# Refining a nanobody against a bacterial sorting domain

The target is a bacterial secretion system C-terminal sorting domain-containing protein, possibly just one domain of it.

Target sequence: MEKIYDALLAGDPSDAVVASEYILGSAYPNPFNPETSLTLALPQTARADVIVYNAMGRQVAVLNQGILPAGQHNLVFNGSNLSSGVYFVTAQIAGQTSQVQKIVLMK

Starting nanobody: QVQLQESGGGLVQAGGSLRLSCAASGSSSNFALMGWYRQAPGKQRELVAAIFLVGMALYANSVKGRFTISRDNAANTVYLQMNSLKPEDTAVYYCNVIRFEDISDNSEYWGQGTQVTVSS

Backbone model:
Amino acid sequence: MEKIYDALLAGDPSDAVVASEYILGSAYPNPFNPETSLTLALPQTARADVIVYNAMGRQVAVLNQGILPAGQHNLVFNGSNLSSGVYFVTAQIAGQTSQVQKIVLMK
Amino acid sequence: QVQLQESGGGLVQAGGSLRLSCAASGSSSNFALMGWYRQAPGKQRELVAAIFLVGMALYANSVKGRFTISRDNAANTVYLQMNSLKPEDTAVYYCNVIRFEDISDNSEYWGQGTQVTVSS
Repeated sequence: MEKIYDALLAGDPSDAVVASEYILGSAYPNPFNPETSLTLALPQTARADVIVYNAMGRQVAVLNQGILPAGQHNLVFNGSNLSSGVYFVTAQIAGQTSQVQKIVLMK
Repeated sequence: QVQLQESGGGLVQAGGSLRLSCAASGSSSNFALMGWYRQAPGKQRELVAAIFLVGMALYANSVKGRFTISRDNAANTVYLQMNSLKPEDTAVYYCNVIRFEDISDNSEYWGQGTQVTVSS
């Protein structure tokens, strides 16, 4: 752990933190109609649960639930059968990284 | 314009408890999501907990069972009850709120942060 921190302090700051930073990128397009994509970057194989909720907290989609290999993954959310409005993409990655982002469906 | 006022941080022994509060003022808005993030030195800011208008809550796995988020919608206030605190919970805790409307970029607001320090 400390050796990884030392490498980060001395090494290349342009990449994700070597100490296992897991990143779910911003949805693009946003606002979207009816489809948007998110890139999930995994420095190593890990469980990634990526779930979409509406503004009232009701689950409306599961973009991934389970283990994904290391690398970049494209996750697609299609809102064709949903109402225009605000949605929240939530992510629990490797059991330690938690994220929420707001996305807007404009049909 | 929304202003966020955080309170309740401080220094506490491991195993202790703190309750954070964040009151939103400056606009009569309902917020779709209210929550708490934290940032420790040298680390990325991470979600701790978030709560939807109807009370459904999301938690980081590292705090489940120890922290409880709640909100008072009439007061536009969100709370974080933090129990069984560990030195690893030491961080600046930031309040975050997200409005329903998104015609403009200004639907998300952040507090200034409150320090929580857990001594071993």

The site is a set of strands bearing target Tyr53, Phe88, Thr90, Gln92, Val100 and Lys102, bordered by loops that include target Ala55, Met56 and Gly57. All three nanobody CDRs and some framework residues touch the target. Numbering is sequential along each chain, not by an antibody scheme. Every structure here is predicted, and every binding outcome is computed from those structures, not measured.

## 1. A32L/L58S

In the starting design, the initial running best, CDR1 Ala32 lies against target Phe88, and CDR2 Leu58 against target Tyr53 and Thr90. Substituting both is expected to reduce affinity sharply, and no reliable pose emerges. Serine may give up too much hydrophobic surface, or the new leucine may crowd the interface.

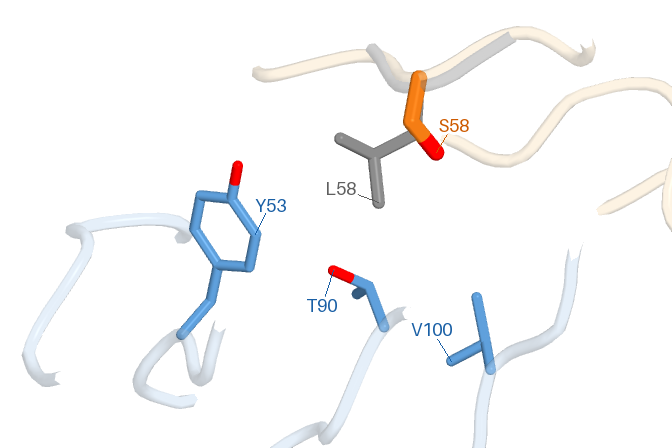
L58S overlaid on the earlier pose near target Tyr53 and Thr90, with the old side chain gray, the new one orange and target residues blue. In every panel, a dashed line is a polar contact in that particular model; only those that persist from model to model count as bonds in the text.

## 2. L33Y/F52L

Binder Leu33 contacts target Phe88 and Val100, while binder Phe52 spans target Tyr53, Met56, Gly57 and Phe88. The mutant is predicted to bind far more weakly. Its placement is uncertain, perhaps because adding one ring and removing another spoils the fit around target Phe88.

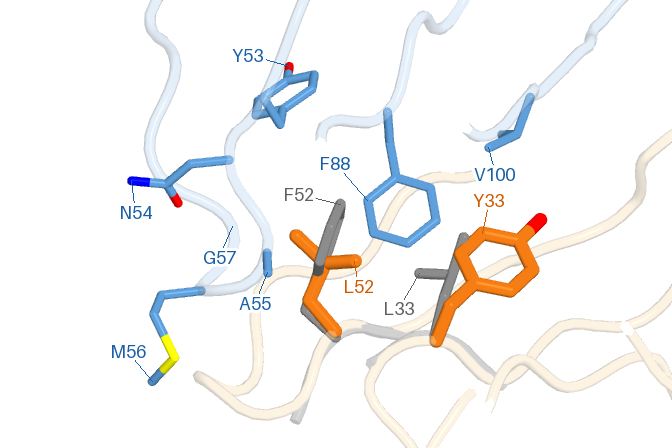
L33Y/F52L overlaid on the earlier pose, with target Tyr53, Met56, Phe88 and Val100.

## 3. M56L/L58V

Binder Met56 rests on target Tyr53 and Gly57, and binder Leu58 shares that tyrosine. The predicted effect is negative. The new Leu56 keeps both contacts, but Val58 only grazes target Thr90 and Gln92, suggesting that valine is too short.

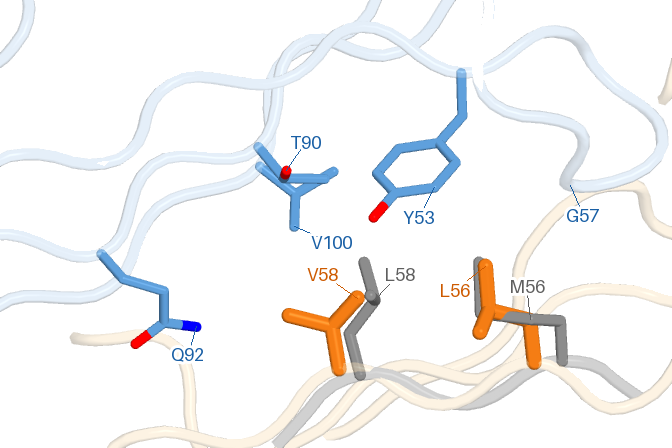
M56L/L58V with target Tyr53, Gly57, Thr90 and Gln92.

## 4. A32P/F100L

Binder Ala32 touches target Phe88, and CDR3 Phe100 touches target Ala55. This mutant underperforms in silico. Leu100 moves to target Val86, while Pro32 leaves target Phe88 and merely brushes Ala55. That lost packing, or proline's backbone constraint, could be responsible.

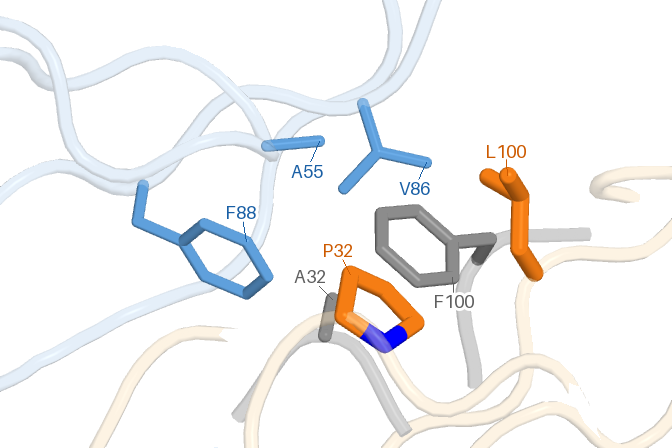
A32P/F100L with target Ala55, Val86 and Phe88.

## 5. F52Y/Y59R

Binder Phe52 nestles between target Tyr53 and Phe88, and the backbone of binder Tyr59 hydrogen-bonds to target Gln92. The result is a large predicted loss, with no dependable model of the complex. The added hydroxyl may lack a partner, though the arginine could equally be the cause.

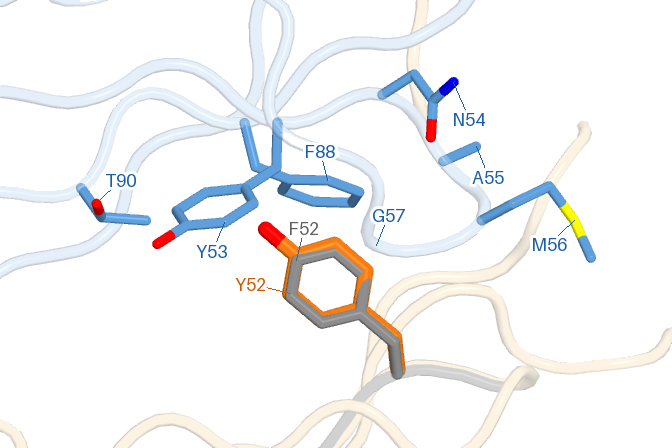
F52Y overlaid on the earlier pose, with target Tyr53, Met56, Gly57 and Phe88.

## 6. N106A

Asn106, in CDR3, has no persistent target contact. Trimming it to alanine is expected to reduce affinity. The pose shifts: the Ala106 backbone bonds to target Lys102, binder Ser107 loses its bond to that lysine, and binder Phe100 reaches target Val86. These exchanges do not clearly explain the loss.

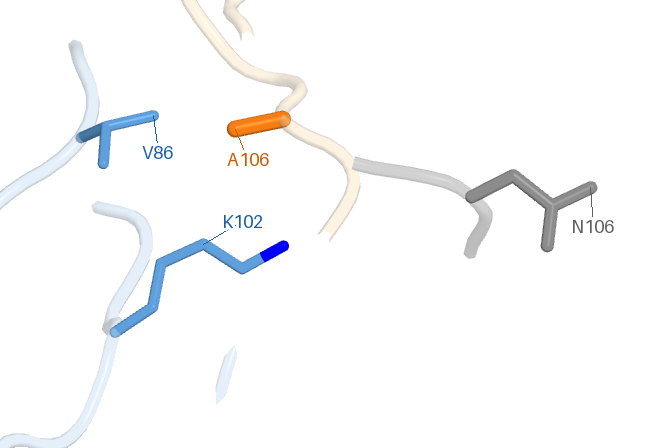
N106A with target Val86 and Lys102, the old binder overlaid on the new pose.

## 7. I98Y/F100L

Binder Ile98 sits against target Phe88 and Lys102, and binder Phe100 against target Ala55. Predicted affinity is essentially unchanged, so the starting design stays. Tyr98 keeps both partners, while Leu100 scarcely reaches target Ala55. Position 98 apparently has room for a ring.

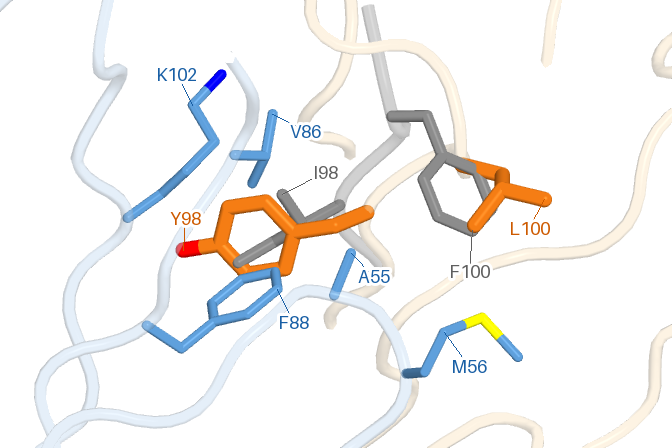
I98Y/F100L with target Ala55, Phe88 and Lys102.

## 8. L58A

Binder Leu58, which covers target Tyr53 and Thr90, is now substituted alone. Alanine is predicted to bind much more weakly and yields no trustworthy pose. Together with the serine and valine mutants, this suggests that the position needs leucine's hydrophobic bulk.

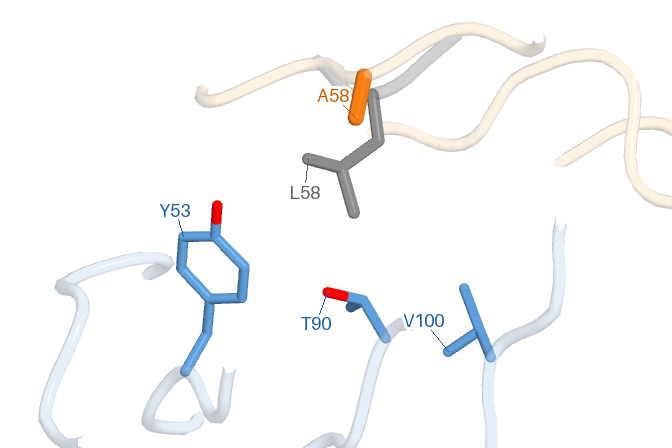
L58A overlaid on the earlier pose, with target Tyr53 and Thr90.

## 9. L58K

The same binder leucine over target Tyr53 and Thr90 becomes lysine. The predicted effect is strongly negative, and the binder's position is unresolved. Length alone seems insufficient, probably because a flexible, charged chain cannot reproduce leucine's branched, nonpolar packing.

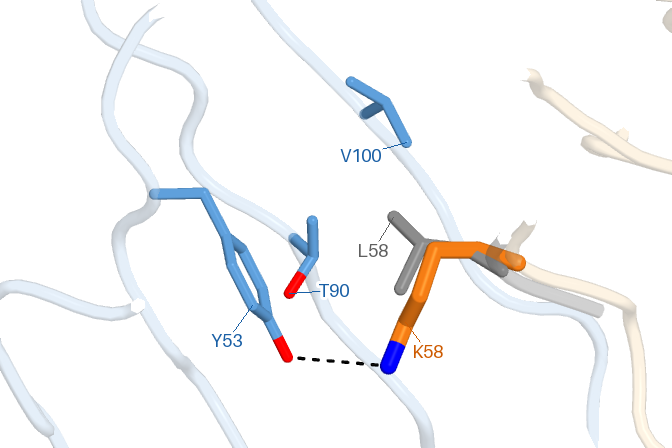
L58K with target Tyr53 and Thr90.

## 10. Y59F/F100P

Binder Tyr59 bonds to target Gln92 through its backbone, and binder Phe100 leans on target Ala55. The pair brings a predicted loss and no convincing pose. Removing a side-chain hydroxyl need not break a backbone bond, so distortion of CDR3 by proline is a plausible but untested cause.

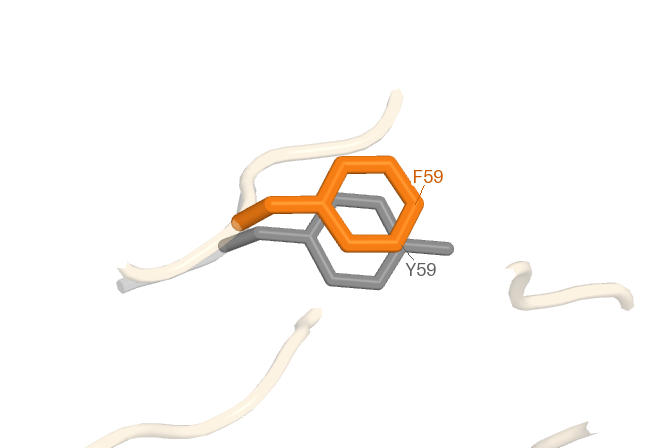
Y59F, with no target residue near enough to draw.

## 11. M56Y/S107R

Binder Met56 contacts target Tyr53 and Gly57, while binder Ser107 hydrogen-bonds to target Lys102. The mutant underperforms badly in silico and cannot be placed reliably. Arginine may repel the lysine, or tyrosine may be too bulky beside the target loop.

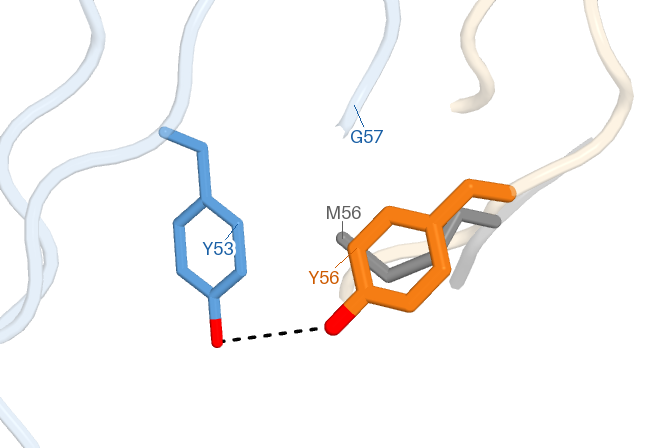
M56Y with target Tyr53 and Gly57.

## 12. A32Y

Binder Ala32 offers target Phe88 only a methyl group. With tyrosine the predicted effect is neutral, and the running best stands. Tyr32 spreads across target Ala55, Val86 and Phe88, but binder Phe100 loses target Ala55. The ring may largely be taking over surface that was already covered.

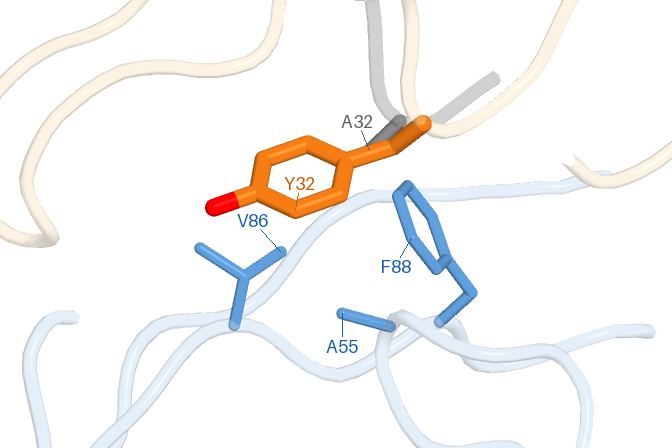
A32Y with target Ala55, Val86 and Phe88.

## 13. F100L/D102S

Binder Phe100 meets target Ala55, and binder Asp102 skims target Lys102 and Val104. The mutant performs about equally in silico and is not kept. Leu100 just reaches target Ala55, and Ser102 lightly touches target Val86 and Lys102. The aspartate apparently gains little from the nearby positive charge.

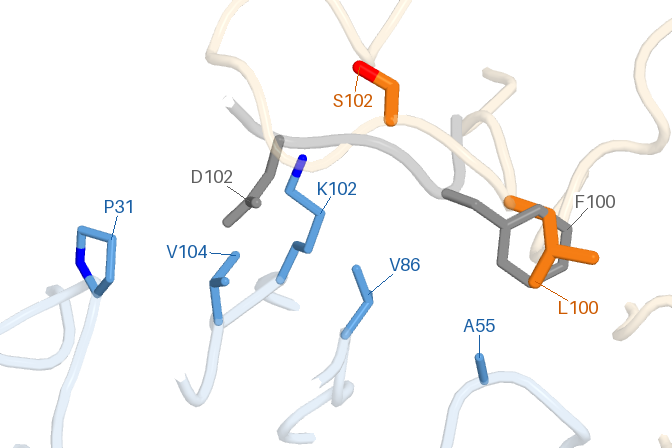
F100L/D102S with target Ala55, Val86, Lys102 and Val104.

## 14. L33F

Binder Leu33 fits against target Phe88 and Val100. Phenylalanine here is predicted to bind more weakly. It keeps both partners, and the binder even gains contacts with target Thr97 and Met106 while losing one with Gly95. The contacts leave the loss unexplained, though the ring may fit less comfortably.

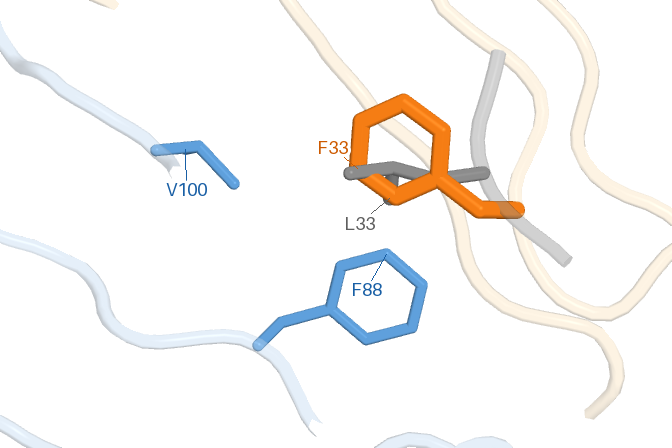
L33F with target Phe88 and Val100.

## 15. A32E/F52L

Binder Ala32 and Phe52 both touch target Phe88, and Phe52 also reaches target Tyr53, Met56 and Gly57. The substitutions produce a steep predicted loss without a credible pose. A carboxylate on a hydrophobic patch and a missing ring are both plausible causes.

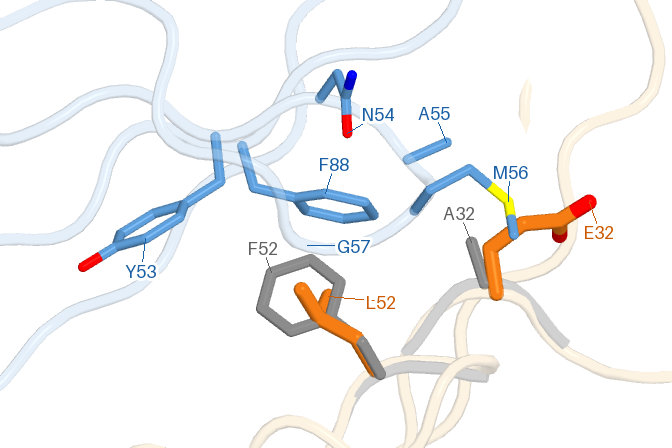
A32E/F52L overlaid on the earlier pose, with target Tyr53, Met56, Gly57 and Phe88.

## 16. M56K/S104T

Binder Met56 lies on target Tyr53 and Gly57, whereas binder Ser104 has no lasting target contact. This mutant outperforms the starting design in silico and becomes the running best. Lys56 retains both contacts, presumably through its aliphatic stem, and Thr104 still has no regular partner. The contacts neither explain the gain nor assign it to either substitution.

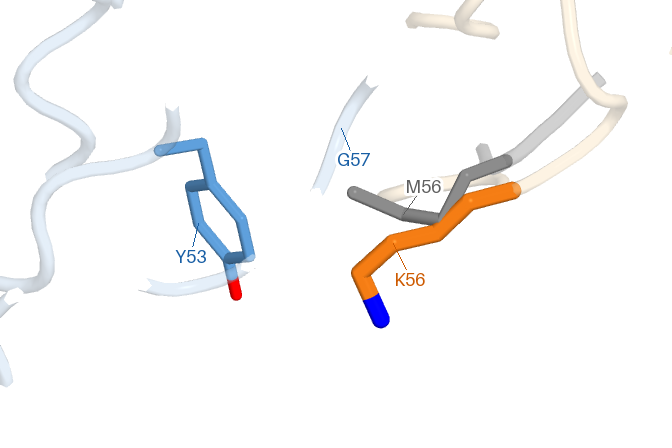
M56K with target Tyr53 and Gly57.

## 17. V54N

In the M56K/S104T background, CDR2 Val54 touches target Met56. Asparagine is expected to enhance affinity and is carried forward. Asn54 contacts target Met56 and Gly57 and hydrogen-bonds to the Met56 backbone through both its own backbone and its side chain. Binder Leu53 also reaches that methionine.

The amide probably helps by satisfying an exposed loop backbone, which valine's side chain cannot do. The predicted gain comes despite lost framework hydrogen bonds, from binder Gln44 to target Glu21 and from binder Leu47 to target Ser98.

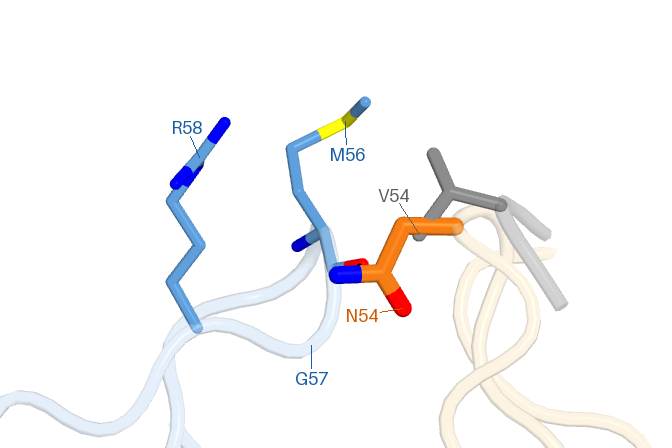
V54N with target Met56, Gly57 and Arg58.

## 18. F100L/S107I

In the running best, binder Phe100 contacts target Ala55 and Met56, and binder Ser107 bonds to target Lys102. Predicted affinity holds roughly level, so neither substitution is kept. The pose differs, with Leu100 on target Met56 alone and Ile107 making no consistent contact. The serine's bond appears dispensable in this arrangement.

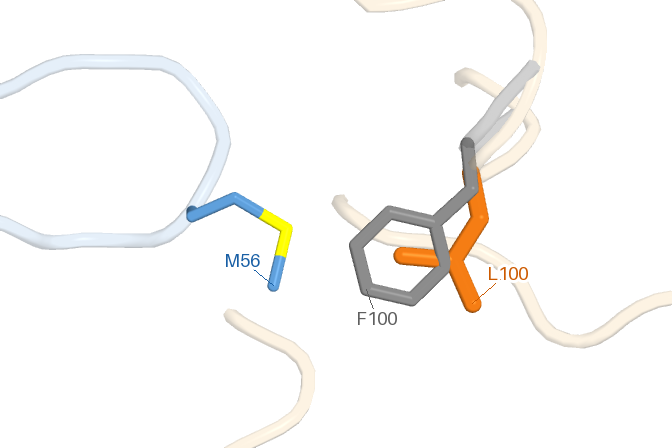
F100L with target Met56, the old binder overlaid on the new pose.

## 19. F100L/N106A

Binder Phe100 again starts on target Ala55 and Met56, while binder Asn106 has no stable partner. The mutant is predicted to bind more tightly and becomes the running best. Leu100 covers target Ala55 and Val86, and the Ala106 backbone replaces binder Ser107 in bonding to target Lys102. Binder Ile103 gains a backbone-to-backbone hydrogen bond with target Val86, and binder Thr104 settles on target Ser84 and Val104.

CDR3 seems to seat better along the strands. N106A alone gave a predicted loss in the starting design, and no earlier mutant containing F100L gave a gain, so the benefit probably depends on their pairing, the retained substitutions, or both.

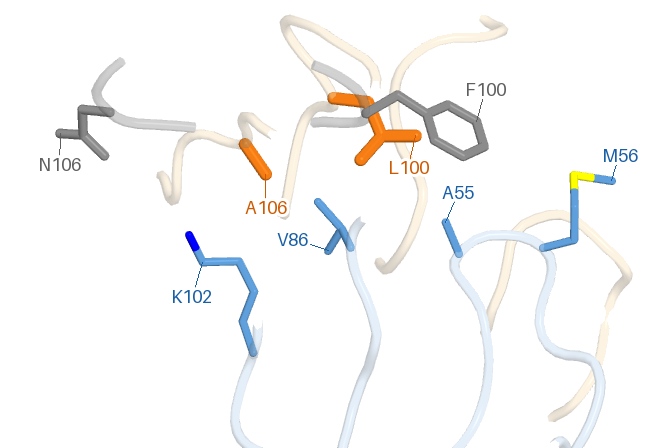
F100L/N106A with target Ala55, Met56, Val86 and Lys102.

## What the target favors

The best design overall carries V54N/M56K/F100L/S104T/N106A. It is predicted to bind far more tightly than the starting nanobody, with a confidently modelled interface.

Final sequence: QVQLQESGGGLVQAGGSLRLSCAASGSSSNFALMGWYRQAPGKQRELVAAIFLNGKALYANSVKGRFTISRDNAANTVYLQMNSLKPEDTAVYYCNVIRLEDITDASEYWGQGTQVTVSS

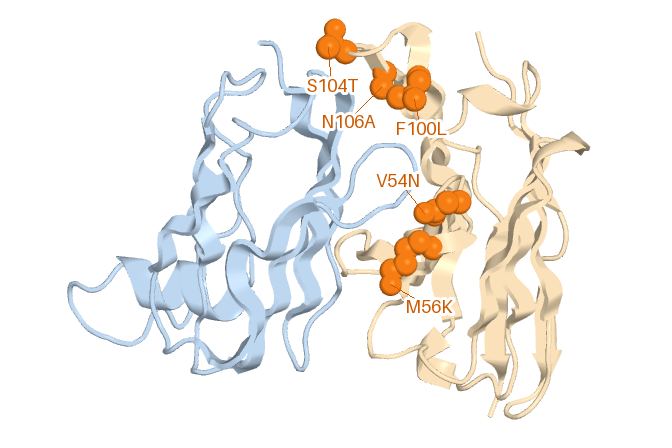
The final complex, with the target pale blue, the binder pale orange and side chains that differ from the start as orange spheres.

The predictions favor hydrophobic cover over target Phe88, Tyr53 and Thr90, supplied by binder Ala32, Leu33, Phe52, Leu58 and Ile98. Leucine is preferred at 58, where alanine and lysine each cause large predicted losses, and over phenylalanine at 33. Phe52 is worth keeping, although it was only ever changed alongside another residue. Tyrosine is accommodated at 32 and 98 without a predicted gain.

Around that core, the models favor hydrogen bonds involving backbone atoms. Binder Asn54 supplies an amide for the backbone of target Met56 and Gly57, next to Lys56, whose long chain lies on target Tyr53. The backbones of binder Tyr59, Ile103 and Ala106 engage target Gln92, Val86 and Lys102, respectively. In CDR3, the favored combination is aliphatic Leu100 over target Ala55 and Val86, small Ala106, and Thr104 against target Ser84, Val104 and Met106.

The predictions argue most clearly against shrinking or charging binder position 58 and against enlarging 33. Proline at 32 or 100, glutamate at 32, tyrosine at 56 and arginine at 59 or 107 also warrant caution, though each appears only in a double mutant with a predicted loss.